Designing an antibody Fv against a bacterial DUF4911 protein

The target is a bacterial DUF4911 domain-containing protein: MPINETKIYHIKVIRNDISYLRWTIESYDGMAVVSTLDPKAALLEIKVAAGCENIFINLIRSLIQHEHIQIDLGCNIL

The starting Fv, numbered sequentially along each chain, is: VH: EVKLLESGPGLVAPSESLSITCTISGFDAEFAILSWIRQPPGKGLEWLGVIFFAKKTAFNSLFKSRLSITRDNSKSQVFLEMDSLQTDDTAMYYCAKITRNFEFAYWGQGTSVTVSS VL: EIVMTQSPKFMSTSIGDRVNITCKATQNVGNRVTWYQQKPGQSPQALIFLVSQRATGVPARFTGSGSGTDFTLTINNVKSEDLADYFCLQATFFTSTFGSGTKLEIK

Backbone model:
């Protein structure tokens, strides 16, 4: 188990939502870095800073629940 | 449903400051991205600035030196402060919520501010 | 900063006509362009988002087109209820910019 300097998430979204997702995540200074791994598949890598995991997860839940963004998280993130 | 309600002073004397409150309901205030937009009488829309979840702000460069936008999530409120008002700052002031389509889908009714001596 | 140059400022047209309103951005804004309609005494309402996608309840006679820096709102078969002010908006980064607006009236 790493000492948890950074935790990495891989997520898939609808292509049209990539920019909005990046925009909202990057509004948190120092929380996370977003990279597009496969733009055609809309597969993203999100590197979340240590101690920011809870707010990142809560942001993702809010985007799903209140903005109805389809986010494919792999099992057990939410 | 998302509702936004602006509350402001109505009248302000020249050179004084403006403070307007936007109260949010029907949405988790912690995760609301809100912009302030104004419309002088008979004129177009002017985007003033935005506040994000983590209190990051960005401003229209023409107004940046006079603006402050802050939030109090425990009260579900966002605040616009503007300094050194002049008569051409007379306008309807709106708060508006941006959504996933990069559109302002929710607008308050607006609050009228008149700057006169 | 990104400036949206909207034209014309004023347009007088007849019912049944086709109207084009343009916005030009000072730099590439991708597809994050929205068109708003504002009727007298009302808050603005979105017509077209993401350049060409109609908002819910917007008639098919409203269409949007363009890319990069040049964008157009087209109103086909103008009707009396289309008399309003129209604004483009870009929202590419952390800031947004409205075009100066177009007042549409009937002759």
């Amino acid at each position: 188990m790493p000492i948890n300097e950074t935790k990495i998430y891989h997520i898939k979204v609808i292509r049209n939502d990539i920019s909005y997702l990046r925009w909202t995540i990057e509004s948190y200074d120092g929380m996370a870095v977003v990279s597009t791994l496969d733009p055609k598949a809309a597969l993203l890598e999100i590197k979340v800073a240590a101690g920011c995991e809870n707010i990142f997860i809560n942001l993702i839940r809010s985007l799903i629940q209140h903005e109805h963004i389809q986010i494919d998280l792999g099992c057990n993130i939410l | 449903e998302v509702k936004l309600l602006e509350s402001g002073p109505g009248l302000v004397a020249p050179s004084e400051s403006l403070s307007i409150t936007c109260t949010i309901s029907g949405f988790d205030a912690e995760f609301a991205i809100l912009s302030w937009i104004r419309q002088p009488p008979g004129k177009g829309l002017e985007w003033l600035g935005v506040i994000f979840f983590a209190k990051k702000t960005a401003f229209n460069s023409l107004f940046k030196s006079r603006l402050s936008i802050t939030r109090d999530n425990s009260k579900s409120q966002v605040f616009l402060e503007m300094d050194s008002l002049q008569t051409d700052d007379t306008a309807m002031y709106y708060c508006a919520k941006i959504t996933r389509n990069f559109e302002f889908a929710y607008w308050g009714q607006g609050t009228s501010v008149t700057v006169s001596s | 900063e990104i400036v949206m140059t909207q034209s014309p400022k004023f347009m007088s047209t007849s019912i049944g006509d086709r109207v084009n309103i343009t916005c030009k951005a000072t730099q590439n804004v991708g597809n994050r362009v929205t068109w708003y309609q504002q009727k007298p005494g009302q808050s603005p309402q979105a017509l077209i988002f993401l350049v060409s996608q109609r908002a819910t309840g917007v008639p098919a006679r409203f269409t949007g087109s363009g890319s990069g820096t040049d964008f157009t709102l087209t109103i086909n078969n103008v009707k009396s209820e289309d008399l309003a002010d129209y604004f483009c908006l870009q929202a590419t980064f952390f800031t947004s910019t409205f075009g100066s607006g177009t007042k549409l009236e009937i002759k």

All structures and binding effects here are computed by a model, not measured.

The first design changes VH Phe27 to Ala and VH Phe31 to Tyr. The predicted effect is neutral, so the starting Fv remains the parent. Alanine gives up most of the contact Phe27 makes with target His66, while Tyr31 lies against target Asn58, Leu59 and Ser62 just as phenylalanine does.

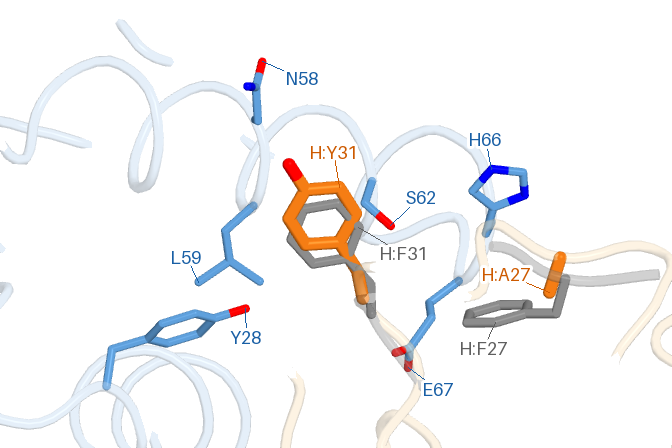
VH Phe27 to Ala and Phe31 to Tyr near target Asn58, Leu59, Ser62 and His66, with old side chains gray, new ones orange and target residues blue. Each close-up shows one of several predicted models, with close polar atoms joined by dashes; only those that persist from model to model count as bonds in the text.

With VH Phe52 to Glu and VH Lys56 to Thr, the Fv is less likely to bind, by the model, and both mutations are dropped. In the parent, Phe52 covers target Trp23 and Ser27, and Lys56 forms a salt bridge with target Asp29. The variant cannot be placed reliably, but trading a positive charge for a negative one near Asp29 plausibly hurts.

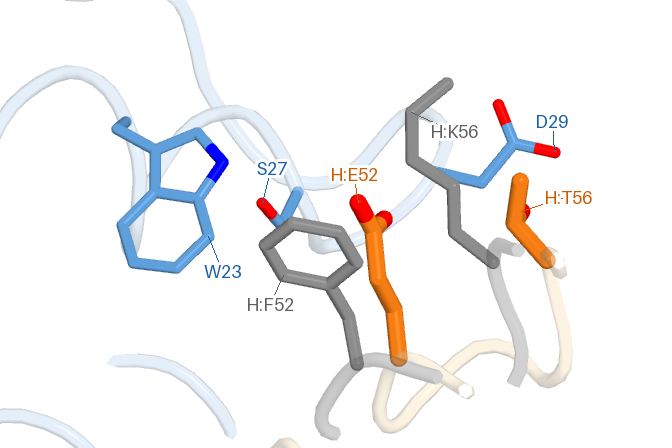
VH Phe52 to Glu and Lys56 to Thr, with target Trp23, Ser27 and Asp29.

Changing VH Thr99 to Leu and VH Arg100 to Trp is predicted to diminish binding, so the parent stays. Thr99 only grazes the target, but Arg100 pairs with target Asp17, rests against Tyr20 and Ile69, and hydrogen bonds to the backbone of Glu67 and His68. Tryptophan cannot supply that charge, a possible explanation, though the variant's position is uncertain.

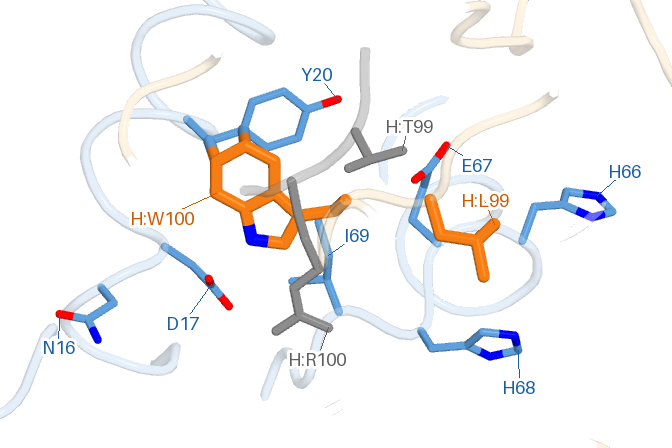
VH Thr99 to Leu and Arg100 to Trp, with target Asp17, Tyr20, Glu67 and Ile69.

Next come VH Ile98 to Tyr and VL Phe93 to Tyr. Predicted binding hardly moves, and neither is kept. Tyr98 touches target Trp23 as isoleucine does, and VL 93 still hydrogen bonds to Trp23 through its backbone, which needs no particular side chain.

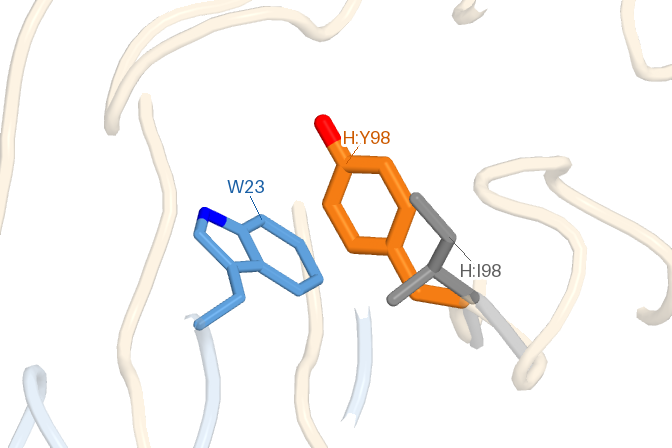
VH Ile98 to Tyr beside target Trp23.

For VH Lys56 to Arg with VH Arg100 to Glu, the predicted effect is negative, and the parent is retained. The model settles on no clear binding mode. Arg56 preserves the charge facing target Asp29, whereas Glu100 would put an acid beside target Asp17, making it the likelier culprit.

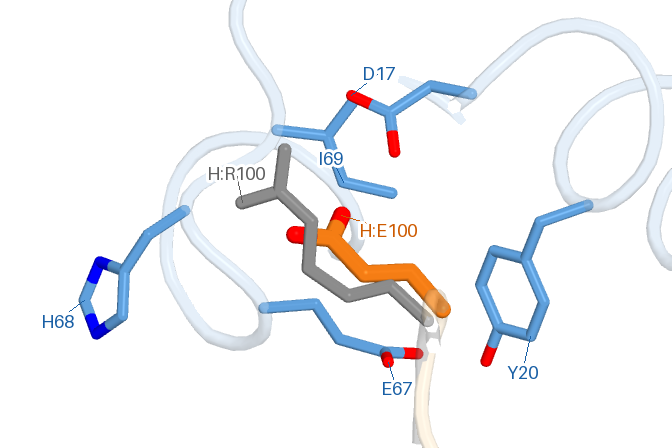
VH Arg100 to Glu, laid onto the parent's pose, near target Asp17, Tyr20 and Glu67.

VH Ile33 to His together with VH Phe52 to Asn is predicted to boost binding greatly, and this design becomes the parent. Ile33 touches only target Trp23, while histidine also reaches Tyr20 and Thr24 and hydrogen bonds to both. Asn52 keeps the Trp23 contact and bonds to target Ser27. Polar side chains probably suit this helix face because they satisfy the hydroxyls around the tryptophan, though the credit cannot be split. Elsewhere, VH Lys97 gains a salt bridge with target Glu67, while the hydrogen bonds from VH Arg100 to Glu67 and VL Phe93 to Trp23 disappear.

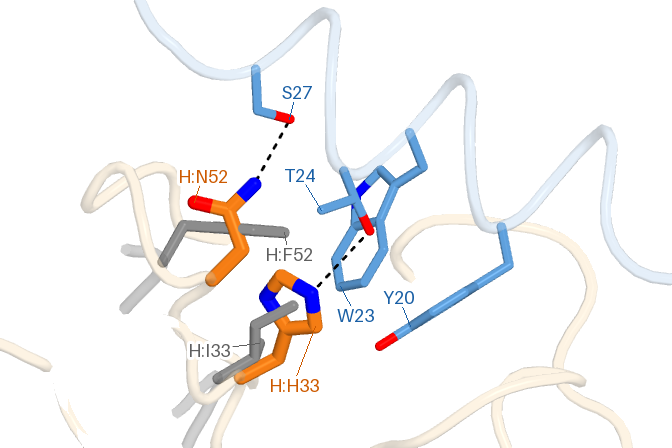
VH Ile33 to His and Phe52 to Asn, with target Tyr20, Trp23, Thr24 and Ser27.

Mutating VH Thr99 to Ser and VL Phe94 to Pro leaves predicted binding about level, and the parent stands. Serine loosens the contact with target Glu67, and proline lacks the steady contact Phe94 has with target Trp23. Neither interaction seems essential.

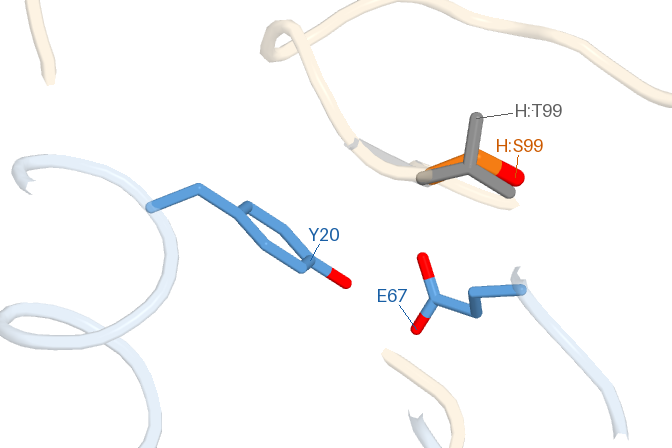
VH Thr99 to Ser near target Tyr20 and Glu67.

With VH Phe53 to Leu and VH Thr99 to Met, the model finds binding more likely, making this the new parent. Leu53 meets the same target residues as phenylalanine, Thr24, Tyr28 and Leu59, and Met99 still lies against Glu67. VH Phe27 now reaches Glu67 and VH Lys56 bonds to the target Ser27 backbone, but VH Lys97 loses its salt bridge. These contacts do not clearly explain the gain.

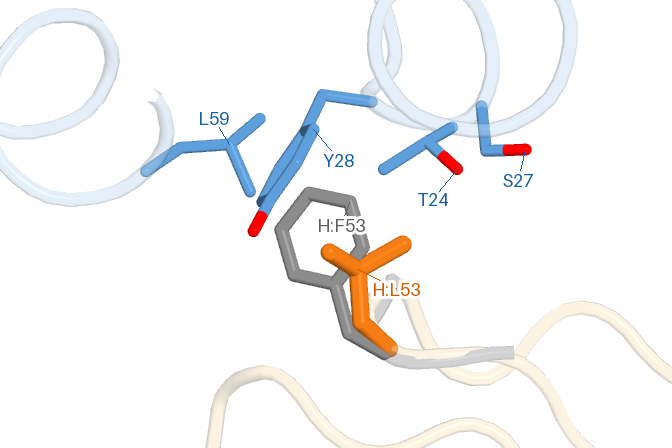
VH Phe53 to Leu, with target Thr24, Tyr28 and Leu59.

The pair VH His33 to Tyr and VH Lys97 to Arg has a strongly negative predicted effect and is discarded. Lys97 only brushes target Glu67 in this parent, whereas His33 nestles among target Tyr20, Trp23 and Thr24. The larger tyrosine may not fit or reproduce histidine's hydrogen bonds, but there is no trustworthy structure to confirm that.

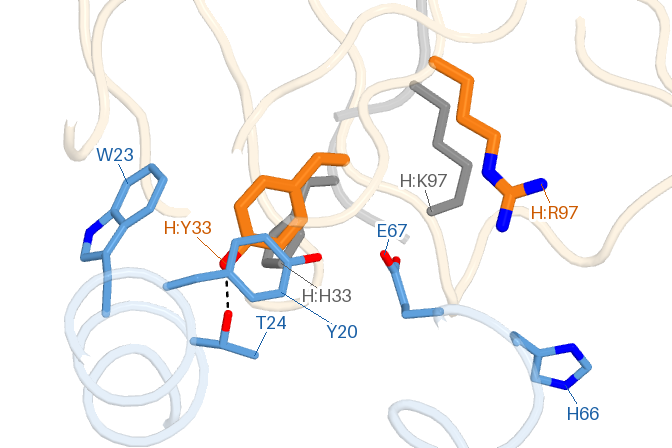
VH His33 to Tyr and Lys97 to Arg, with target Tyr20, Trp23, Thr24 and Glu67.

For VH Glu30 to Arg with VH Ala54 to Gly, the predicted effect is positive, and both are carried forward. Glu30 only skims target Tyr28, while Arg30 hydrogen bonds to it through its own backbone. Glycine gives up most of alanine's contact with target Ser27 and Tyr28, perhaps letting the loops settle differently. VH Asn52 adds contact with Ser27 and the VH Lys97 salt bridge returns, although VH His33 loses its bond to target Tyr20 and VH Lys56 its bond to Ser27.

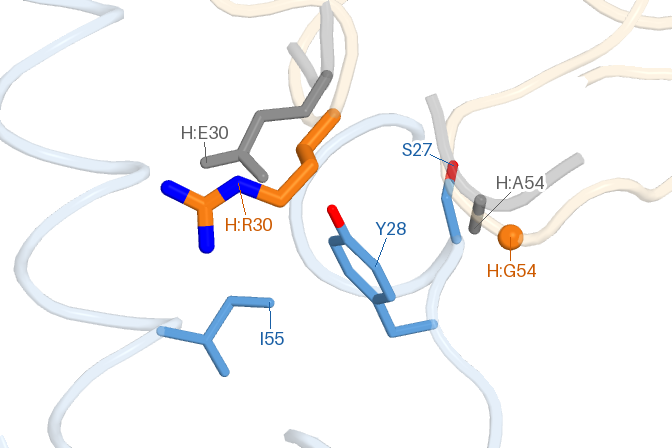
VH Glu30 to Arg and Ala54 to Gly, with target Ser27, Tyr28 and Ile55.

Changing VH Lys56 to Asn and VH Arg100 to Thr is predicted to diminish binding sharply, so the parent stays. Asn56 scarcely reaches target Asp29. Thr100 still meets target Tyr20 and Ile69, but offers Asp17 only a hydrogen bond and loses the one to His68. Removing two salt bridges at once probably accounts for the drop.

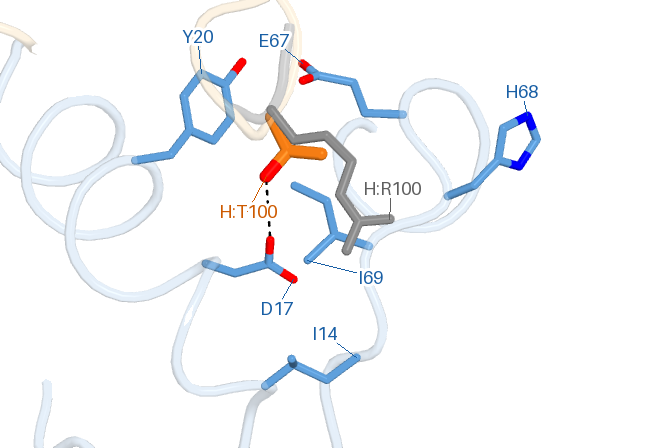
VH Arg100 to Thr, with target Asp17, Tyr20, His68 and Ile69.

VH His33 to Leu plus VH Arg100 to Lys makes the Fv far less likely to bind, by the model, and is set aside. Leucine touches target Tyr20 and Trp23 but cannot hydrogen bond to Thr24. Lys100 stays against target Tyr20 and Ile69 and gains a backbone bond to Glu67, but lacks arginine's links to Asp17 and His68.

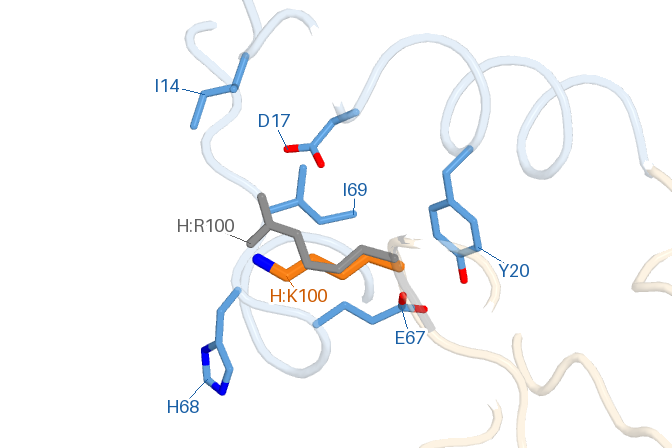
VH Arg100 to Lys, with target Asp17, Tyr20, Glu67 and Ile69.

When VH Arg100 to Lys is combined with VH Ile98 to Val, predicted binding is essentially unchanged, and so is the parent. Valine still meets target Trp23, and VL picks up contacts with target Asn16, Ser19 and Trp23. Lysine again lacks the Asp17 salt bridge, so that bridge appears dispensable here, which points to Leu33 as the previous design's main problem.

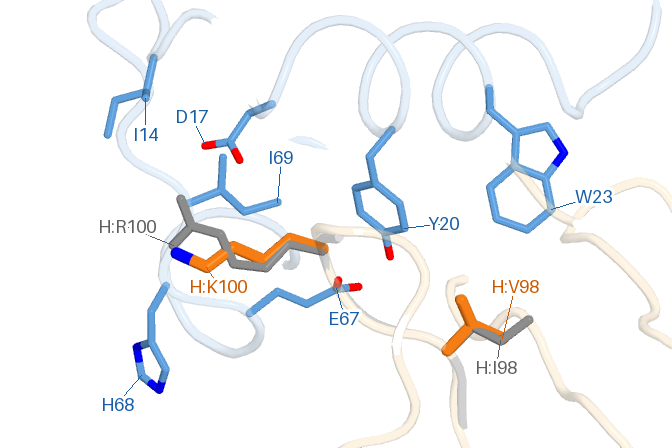
VH Ile98 to Val and Arg100 to Lys, with target Asp17, Tyr20, Trp23 and Ile69.

VH Arg100 to Leu with VL Phe93 to Met has a negative predicted effect and is not kept. Met93 preserves the contact with target Trp23. Leu100 lies against target Asp17, Tyr20 and Ile69, with no salt bridge or bond to His68. Given the lysine result, a positive charge near Asp17 may matter more than a specific pairing.

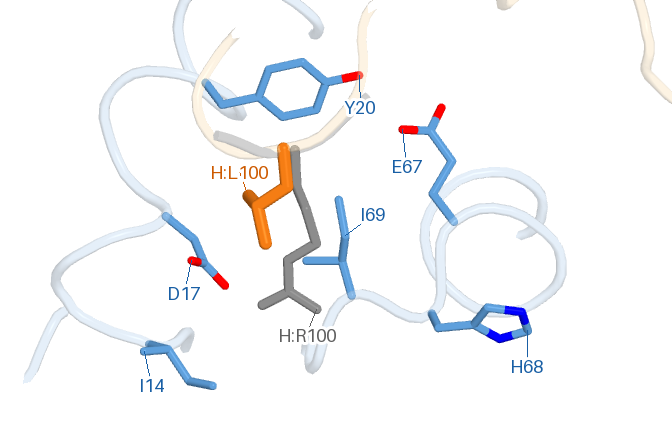
VH Arg100 to Leu, with target Asp17, Tyr20, His68 and Ile69.

Pairing VH Asn52 to Ser with VH Arg100 to Leu is predicted to diminish binding, leaving the parent in place. Serine keeps the hydrogen bond to target Ser27 but no longer reaches Trp23. Leu100 again puts a hydrocarbon against target Asp17, and VH Leu53 slips off target Leu59, so serine's own cost is unclear.

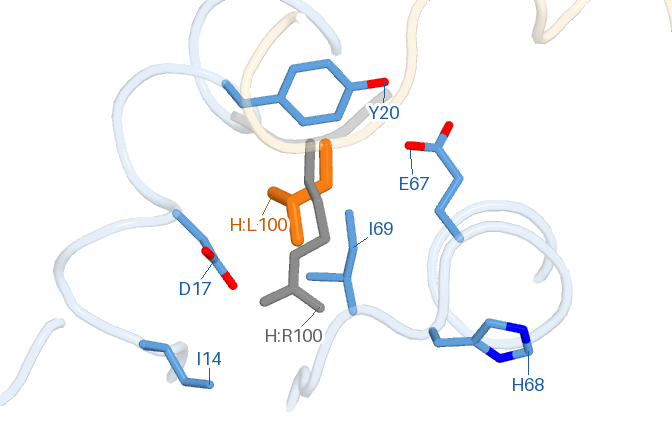
VH Arg100 to Leu near target Asp17, Tyr20, Glu67 and Ile69.

With VH Phe31 to Trp and VH Gly54 to Ser, the model rates binding less likely, and neither is adopted. Tryptophan adds target Tyr28 to phenylalanine's contacts with Ile55, Asn58, Leu59 and Ser62, and serine gains a bond to the target Ser27 backbone. However, VH Leu53 loses target Leu59, suggesting that the extra bulk displaces a useful neighbor.

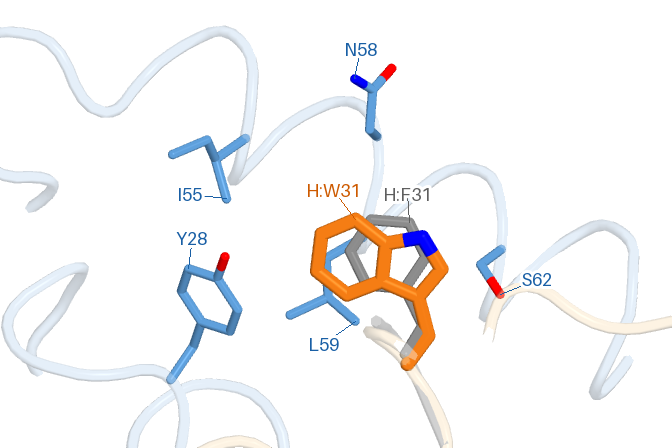
VH Phe31 to Trp, with target Tyr28, Ile55, Asn58, Leu59 and Ser62.

The best design overall carries VH Glu30 to Arg, Ile33 to His, Phe52 to Asn, Phe53 to Leu, Ala54 to Gly and Thr99 to Met. Its interface is confidently modelled, and it is predicted to bind far better than the starting Fv: VH: EVKLLESGPGLVAPSESLSITCTISGFDARFAHLSWIRQPPGKGLEWLGVINLGKKTAFNSLFKSRLSITRDNSKSQVFLEMDSLQTDDTAMYYCAKIMRNFEFAYWGQGTSVTVSS VL: EIVMTQSPKFMSTSIGDRVNITCKATQNVGNRVTWYQQKPGQSPQALIFLVSQRATGVPARFTGSGSGTDFTLTINNVKSEDLADYFCLQATFFTSTFGSGTKLEIK

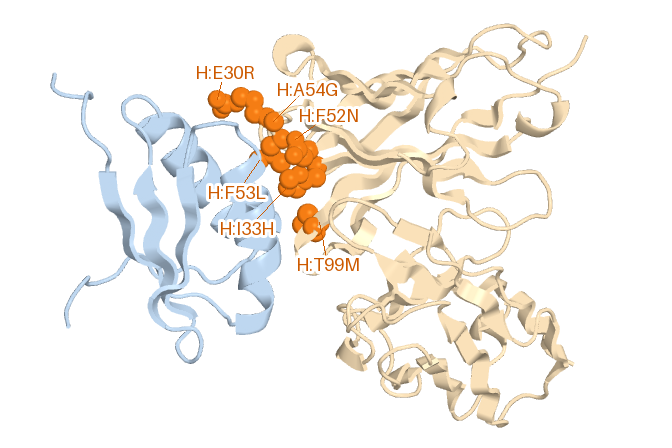
The whole final complex, with the target pale blue, the Fv pale orange and side chains that differ from the start as orange spheres.

The predictions favor a binder that surrounds target Trp23 while hydrogen bonding to the hydroxyls nearby. VH His33 and Asn52 do both, bonding to target Thr24 and Ser27, with VH Ile98, VH Phe102 and VL Phe93 adding nonpolar cover. The patch around target Tyr28 and Leu59 suits moderately sized hydrophobes such as VH Phe31 and Leu53, with glycine at VH 54. Positive side chains at VH 56, 97 and 100 face target Asp29, Glu67 and Asp17, and either arginine or lysine appears to serve at VH 100.

Since mutations come in pairs, individual blame remains an inference, but the model disfavors designs with leucine or tyrosine at VH 33, glutamate at VH 52, an uncharged residue at VH 56, an uncharged or acidic one at VH 100, or added bulk at both VH 31 and 54.